# A nanobody against quinol monooxygenase YgiN

The starting design is a nanobody (VHH) that lies across a helical face of its target, the quinol monooxygenase YgiN from Breoghania corrubedonensis. Every structure and binding outcome here is computed rather than measured.

Target sequence: MQTEGVVKELFSIVEVDLKPQYREVYLEAARAMIDAHRADPGLIAQAIHVSPTDPGHCIITIAWRDAHALKAHCDSQSLKTFLKETAPFVARPSIMRTYSIEKEQTLL

Starting binder: DVQLQESGGGLVQAGGSLRLSCAASGSIPFGFLTGWWRQAPGKEREFVARISWDGTTSLADSVKGRFTISIDSAENTLALQMNRLKPEDTAVYYCFAATDDLYWGQGTQVTVSS

Modelled complex:
């Protein structure tokens, strides 16, 4: 089954709230995890963003070619290891929200 | 009462080697997320190496190929083998262990002379 000319790309936002003393250790672990996945099939882009006004808050953004890529990442051993070792660093469980991209425009 | 204690720092000539050790008092287990950071005078603290509970290691680009991190779980110690040392490696080295809490050592001075 194939939809003519349409690719269902996905975009995920992971909201992370850190205990303050773990911020540096978490960010380094997260950066290492991002680097390890850089060449994963179907992972278009991934980045971590820090808040200039709330040092315990950060967001990870991930762009996916399709749902297959998202599922492969979510099932990966590297993600499981990361989540287990960083669980003590967060003030509450991190939340991942994923959106289907209906339309993408570059404005200017 | 849990503390981390570094040892093995000192003065060494460029090209030399040092082995840092970090021992834990109490029941803190190495083999979770543990590793080393360093801070040179007038600089921000920087990552050196870490080892995850599954044995996966990660090292900063500036030390890859020269430093090795290891754990002796039976002795509850973390080690950093530092080879081919450069003056740029001069810093206070801190071990850390992260489990339910985050523990830092007091630091050990490494000075590399040219």
């Amino acid at each position: 089954m194939q939809t003519e000319g349409v690719v269902k790309e996905l975009f995920s936002i992971v909201e992370v709230d850190l205990k303050p003393q773990y911020r540096e250790v978490y960010l380094e672990a997260a950066r290492a995890m991002i680097d390890a996945h850089r060449a994963d099939p179907g992972l278009i882009a991934q980045a971590i963003h820090v808040s200039p006004t709330d040092p315990g808050h950060c967001i990870i953004t991930i762009a996916w070619r399709d749902a297959h890529a998202l599922k492969a990442h979510c099932d990966s051993q590297s993600l499981k290891t990361f989540l287990k070792e960083t669980a003590p660093f967060v003030a509450r469980p991190s939340i991942m929200r994923t959106y289907s991209i209906e339309k993408e425009q570059t404005l200017l | 009462d849990v503390q981390l204690q570094e040892s093995g720092g000192g003065l060494v000539q460029a090209g030399g080697s040092l082995r840092l050790s970090c021992a834990a008092s109490g029941s803190i287990p190495f083999g979770f997320l543990t590793g080393w950071w360093r801070q040179a005078p007038g600089k921000e603290r920087e990552f050196v190496a870490r080892i995850s509970w599954d044995g996966t290691t990660s090292l900063a680009d500036s030390v890859k190929g020269r430093f090795t991190i290891s754990i002796d779980s039976a002795e509850n110690t973390l080690a950093l083998q530092m080879n081919r040392l450069k003056p740029e490696d001069t810093a206070v080295y801190y071990c850390f262990a992260a489990t339910d809490d985050l523990y830092w050592g007091q630091g050990t001075q490494v000075t590399v002379s040219s």

Numbering runs sequentially along each chain and follows no antibody scheme.

In the binder's CDR1, L33 rests on target E85 and F89. In CDR2, R50 forms a salt bridge with target E28, S52 and D54 hydrogen-bond to target E85 and T81 respectively, and W53 leans on target T81 and K84. CDR3 covers target Y22, V25 and F89, while framework residues W37, R45 and F47 meet target E24 and E28.

Each mutant is made from the incumbent, the best design so far, and compared with it. All substitutions are in the binder.

## Position 58 in CDR2

Q: Does S58G damage binding to the target?

A: It does; predicted binding suffers. Binder S58 only grazes target A32, yet with glycine there the complex has no reliable pose. So slight a contact hardly explains the loss, though glycine may loosen the local backbone.

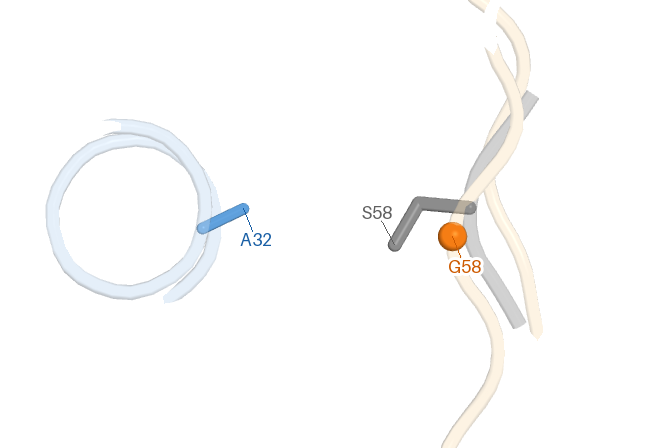
S58G beside target A32, with the old side chain in gray, the new in orange and the target in blue. In every panel, a dashed line is a polar contact in that particular model; only those that persist from model to model count as bonds in the text.

## CDR3 and the CDR2 arginine

Q: What would you expect if D100L were applied?

A: Expect roughly unchanged binding. Binder D100 makes a backbone hydrogen bond to target Y22, whereas leucine makes one to E85 and lies against E85 and P88. The pose shifts: binder F32 gains target T81, F82 and E85, while binder L33 and W37 lose contacts. The trade seems to even out, and the incumbent stays.

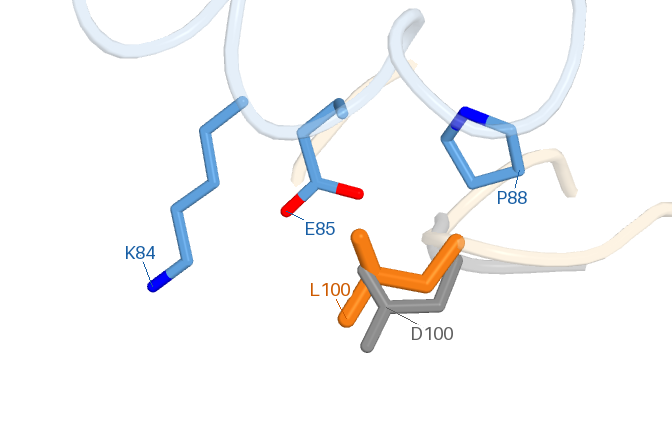
D100L with target K84, E85 and P88, the old binder laid onto the new pose.

Q: Is L102K expected to increase affinity?

A: No; little change is expected. Binder L102 nestles against target Y22 and V25, with a backbone hydrogen bond to Y22. Charged lysine keeps no lasting contact, and the binder sits differently, so the tie does not show that lysine suits this hydrophobic patch. The incumbent stays.

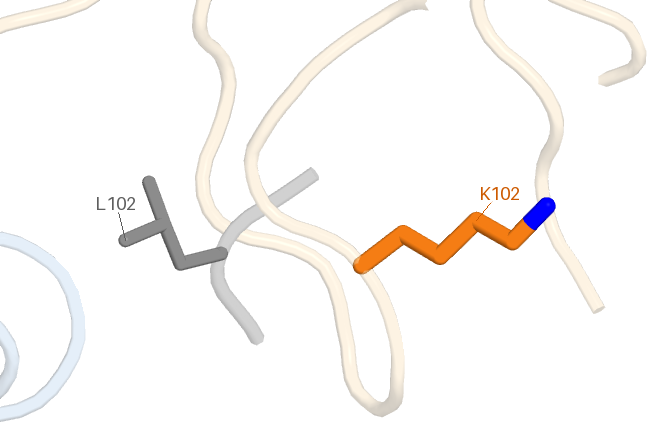
L102K, the old binder laid onto the new pose, with no target residue near enough to draw.

Q: Is the R50S+D100I mutant worse at binding than the incumbent?

A: Yes, it is predicted to be worse, and no dependable pose emerges. Serine cannot replace binder R50's salt bridge to target E28, and isoleucine puts a branched, nonpolar group where D100's backbone bonds to target Y22. Either substitution could be responsible.

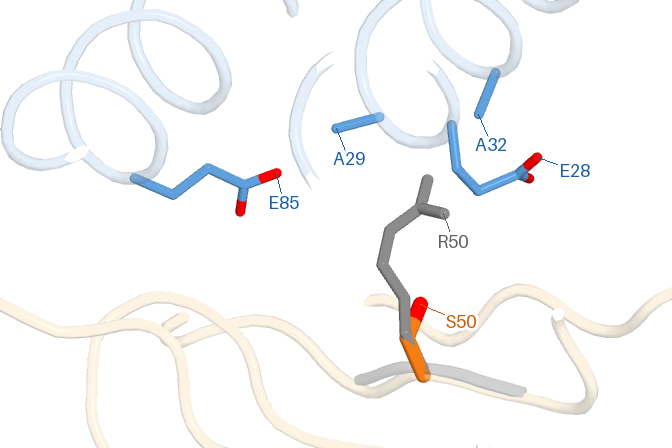
R50S with target E28, A29, A32 and E85, the mutant laid onto the earlier design's pose.

Q: Would L102V be a step backward?

A: Yes, modelled binding worsens, and the binder's placement becomes uncertain. Valine is still hydrophobic, but it is shorter and branches next to the backbone, so it may fit target Y22 and V25 less well than leucine.

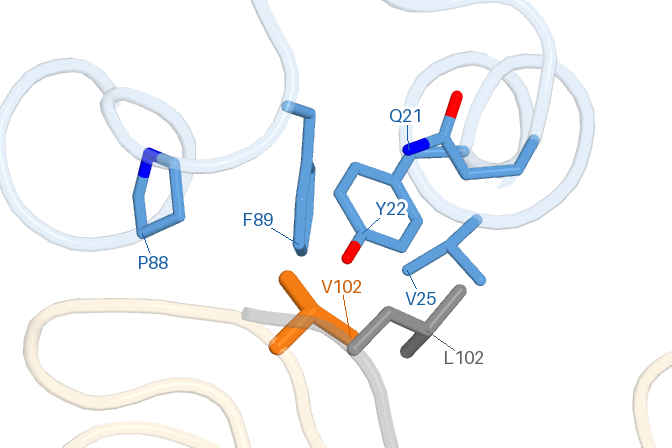
L102V with target Q21, Y22, V25, P88 and F89.

## CDR3 and neighboring CDR1

Q: Does T99G hurt or help?

A: It helps predicted binding. Binder T99 merely brushes target P88, while glycine makes a backbone hydrogen bond to target Y22. Dropping the side chain probably lets the loop bend toward that tyrosine. Binder L33, W53 and L102 give up packing on target E85, T81 and V25 respectively, but T99G is carried forward in the new incumbent.

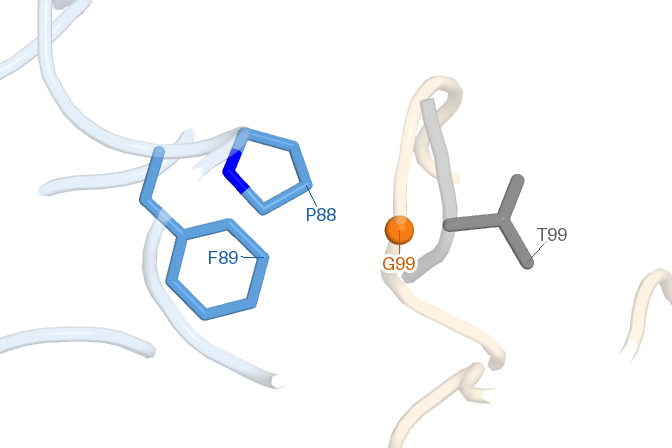
T99G with target P88 and F89.

Q: Does L33I+G99R damage binding?

A: It does; predicted binding suffers badly, with no trustworthy pose. Isoleucine reshapes the binder side chain resting on target F89, and arginine adds bulk and charge where G99 bonds to target Y22. Crowding at 99 is plausible, but this pair cannot separate the effects.

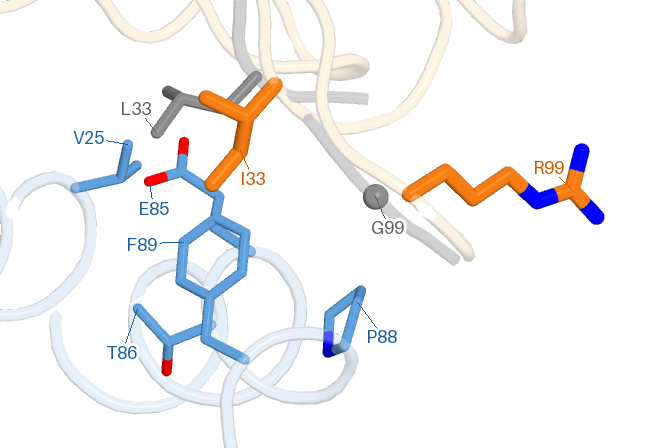
L33I+G99R with target V25, E85, T86, P88 and F89.

Q: What would you expect from L102I?

A: Expect much weaker binding. In this incumbent, binder L102 lies against target Q21 and Y22; with isoleucine, no convincing pose is found. The two side chains are the same size, which suggests that branching beside the backbone, shared with valine, is the problem.

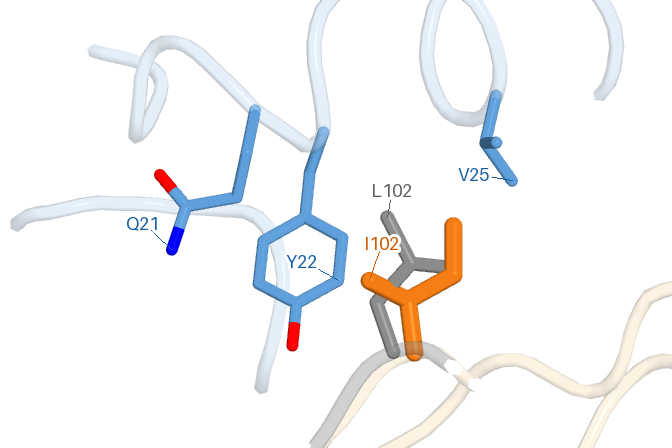
L102I with target Q21, Y22 and V25.

Q: Is G99L expected to increase affinity?

A: No; a large decrease is expected. The binder loses the well-defined pose in which G99's backbone bonds to target Y22. Taken with the threonine and arginine results, this suggests that position 99 has little room, or needs a bend that glycine makes most easily.

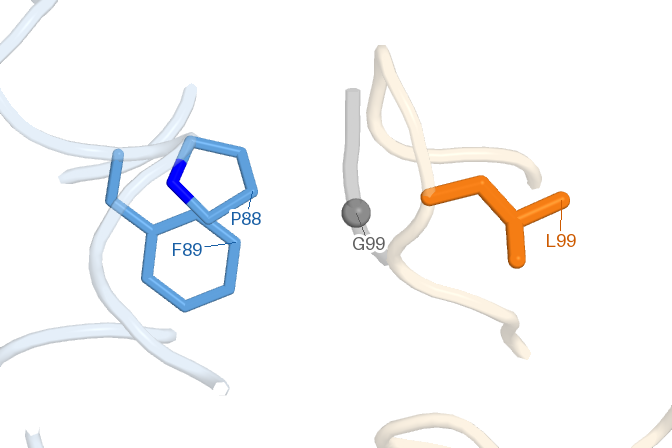
G99L with target P88 and F89.

Q: Does the L102P mutant bind worse than the incumbent?

A: Yes, worse in the prediction. Binder residue 102 leaves target Q21 and Y22 for P88 and F89 as the pose shifts. Binder F32 picks up target A32, M33 and F82, but binder S52 and W53 lose their hydrogen bonds to target E85, and W53 leaves K84. Proline's rigid ring may redirect CDR3 at CDR2's expense.

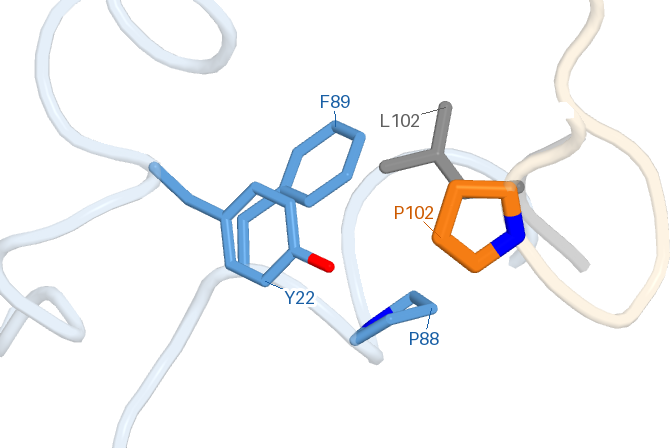
L102P with target Y22, P88 and F89, the old binder laid onto the new pose.

Q: Would D100S set the binder back?

A: Yes, computed binding worsens. The backbone bond from binder D100 to target Y22 gives way to a glancing contact with K84. Binder W53 and D54 also lose hydrogen bonds to target E85 and T81. Aspartate may help shape the loop in this pose, even though its own bond uses the backbone.

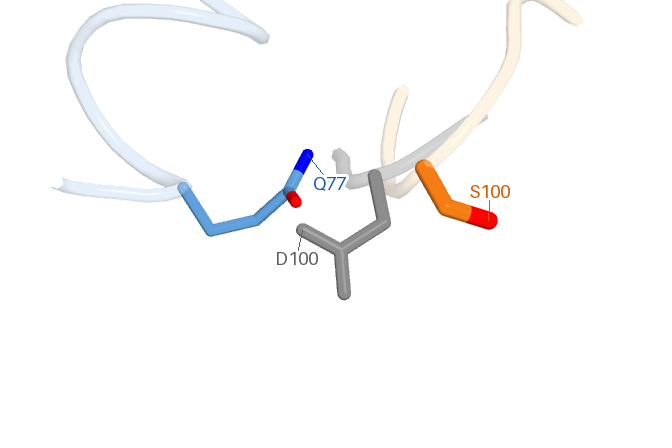
D100S with target Q77, the old binder laid onto the new pose.

## The loops across the helical face

Q: Does S58H hurt or help?

A: It helps, by prediction. Binder S58 only skims target E28 and A32, whereas histidine settles against A32, and binder R50 gains packing on E28. The ring plausibly fills space that serine and glycine leave empty. Although binder W53 and D54 lose hydrogen bonds to target E85 and T81, S58H joins T99G in the incumbent.

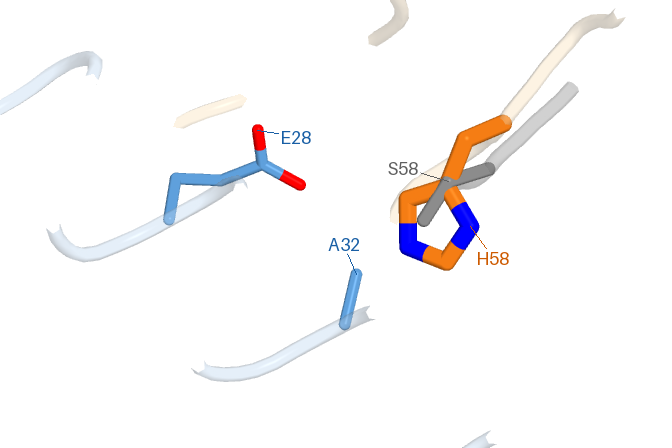
S58H with target E28 and A32.

Q: Does D100L damage binding in this incumbent?

A: It does; predicted binding falls sharply. The pose with binder D100's backbone bonded to target Y22 gives way to no reliable arrangement. The same substitution is neutral in the starting design, where the binder shifts. With G99 and H58 present, that alternative may no longer be available.

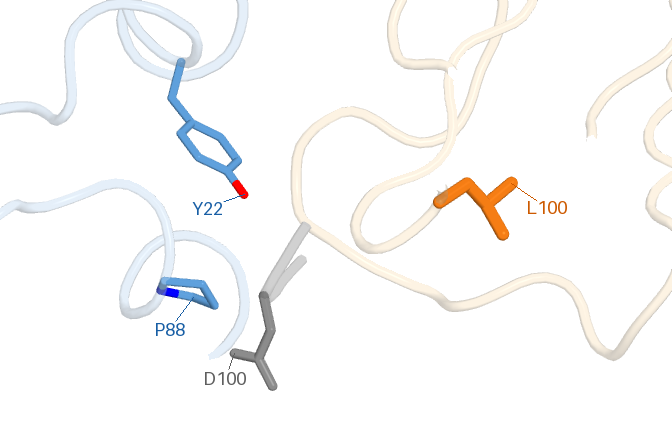
D100L with target Y22 and P88, the mutant laid onto the earlier design's pose.

Q: What would you expect from F32H+L33Y?

A: Expect stronger binding, probably. Binder F32 has no persistent contact, but histidine hydrogen-bonds to the backbone of target E85 and lies against E85 and P88. Binder L33 rests on target F89 alone, while the larger tyrosine spans V25, E85 and F89. Binder R50 also gains a salt bridge to target E85. Rings with polar groups seem to suit this partly charged, partly hydrophobic surface. Neither substitution can be credited alone, and both enter the incumbent.

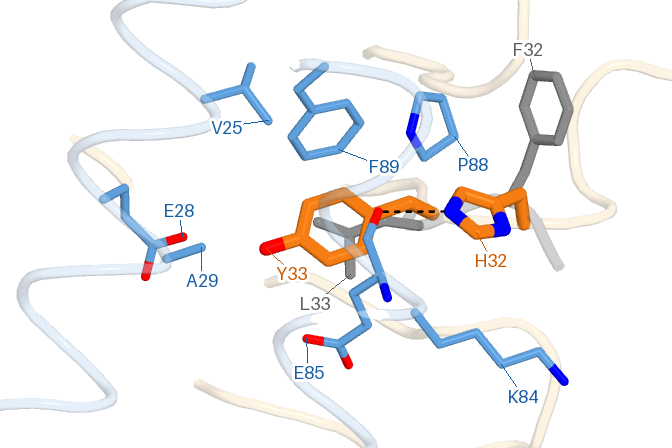
F32H+L33Y with target V25, E28, A29, K84, E85, P88 and F89.

Q: Is R50A expected to increase affinity?

A: No; a decrease is expected. Binder R50 lies along target E28 and forms salt bridges with E28 and E85, while alanine holds no stable contact. Binder Y33 also loses target V25, and new packing of binder D54 on target T81 does not compensate. A long, positive side chain appears valuable between these glutamates.

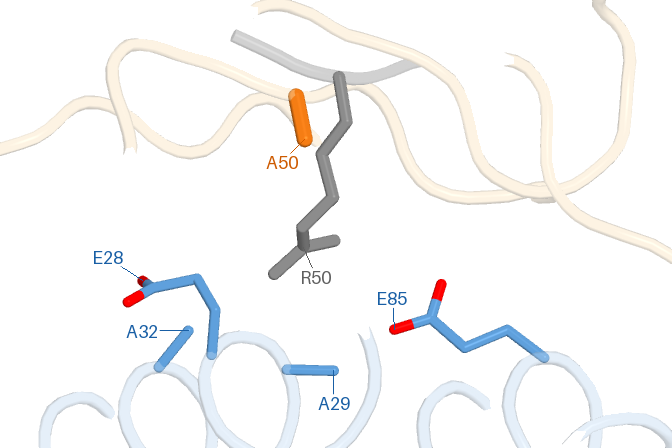
R50A with target E28, A29, A32 and E85.

Q: Is the H32Y+L102F mutant worse at binding than the incumbent?

A: Yes, far worse as modelled. Tyrosine at binder 32 trades histidine's contacts with target E85 and P88 for K84. Phenylalanine at binder 102 covers target Y22, V25 and F89 but leaves Q21. Binder Y33 and W37 gain contacts, yet binder H58 leaves target A32, and binder G99 and D100 lose their backbone bonds to target Y22. The bulkier rings may displace these anchors, though the effect of each is unresolved.

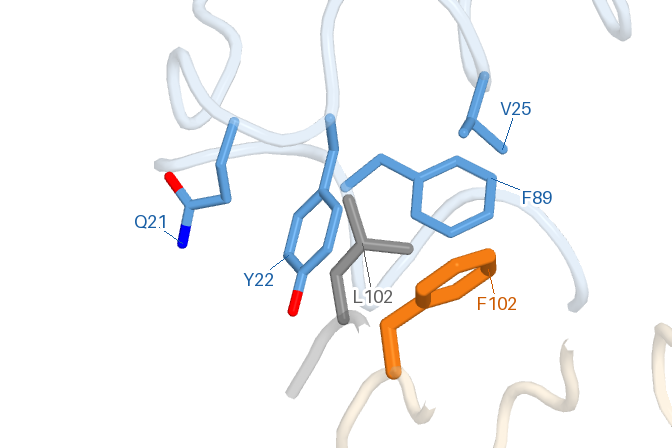
L102F with target Q21, Y22, V25 and F89.

## The whole interface

The best design carries F32H+L33Y+S58H+T99G. It is predicted to bind far better than the starting design, with a confidently modelled interface.

Final binder: DVQLQESGGGLVQAGGSLRLSCAASGSIPFGHYTGWWRQAPGKEREFVARISWDGTTHLADSVKGRFTISIDSAENTLALQMNRLKPEDTAVYYCFAAGDDLYWGQGTQVTVSS

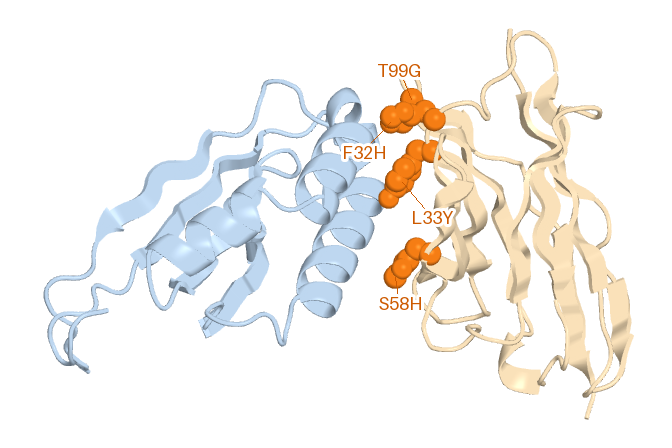
The final complex, with the target in pale blue, the binder in pale orange and the side chains that differ from the start as orange spheres.

The predictions favor a CDR3 whose backbone hydrogen-bonds to target Y22 through binder G99, D100 and D101. That appears to call for glycine at 99, aspartate at 100 and leucine at 102, lying against target Q21 and Y22. Binder F96, W104 and A98 cover hydrophobic target V25 and F89, although those positions are untested.

Around target E28 and E85, the predictions favor the reach and positive charge of binder R50, with binder H32 and Y33 together supplying polar rings against target V25, E85, P88 and F89. Binder S52 and W53 also meet E85, framework W37 and F47 rest on E28, and histidine at binder 58 covers target A32.

They disfavor bulk at binder 99, short side chains at 50, glycine at 58, serine or leucine at 100 in this pose, and valine, isoleucine or proline at 102. New hydrophobic contacts are not predicted to pay when they come with the loss of the hydrogen bonds that seem to position the loops.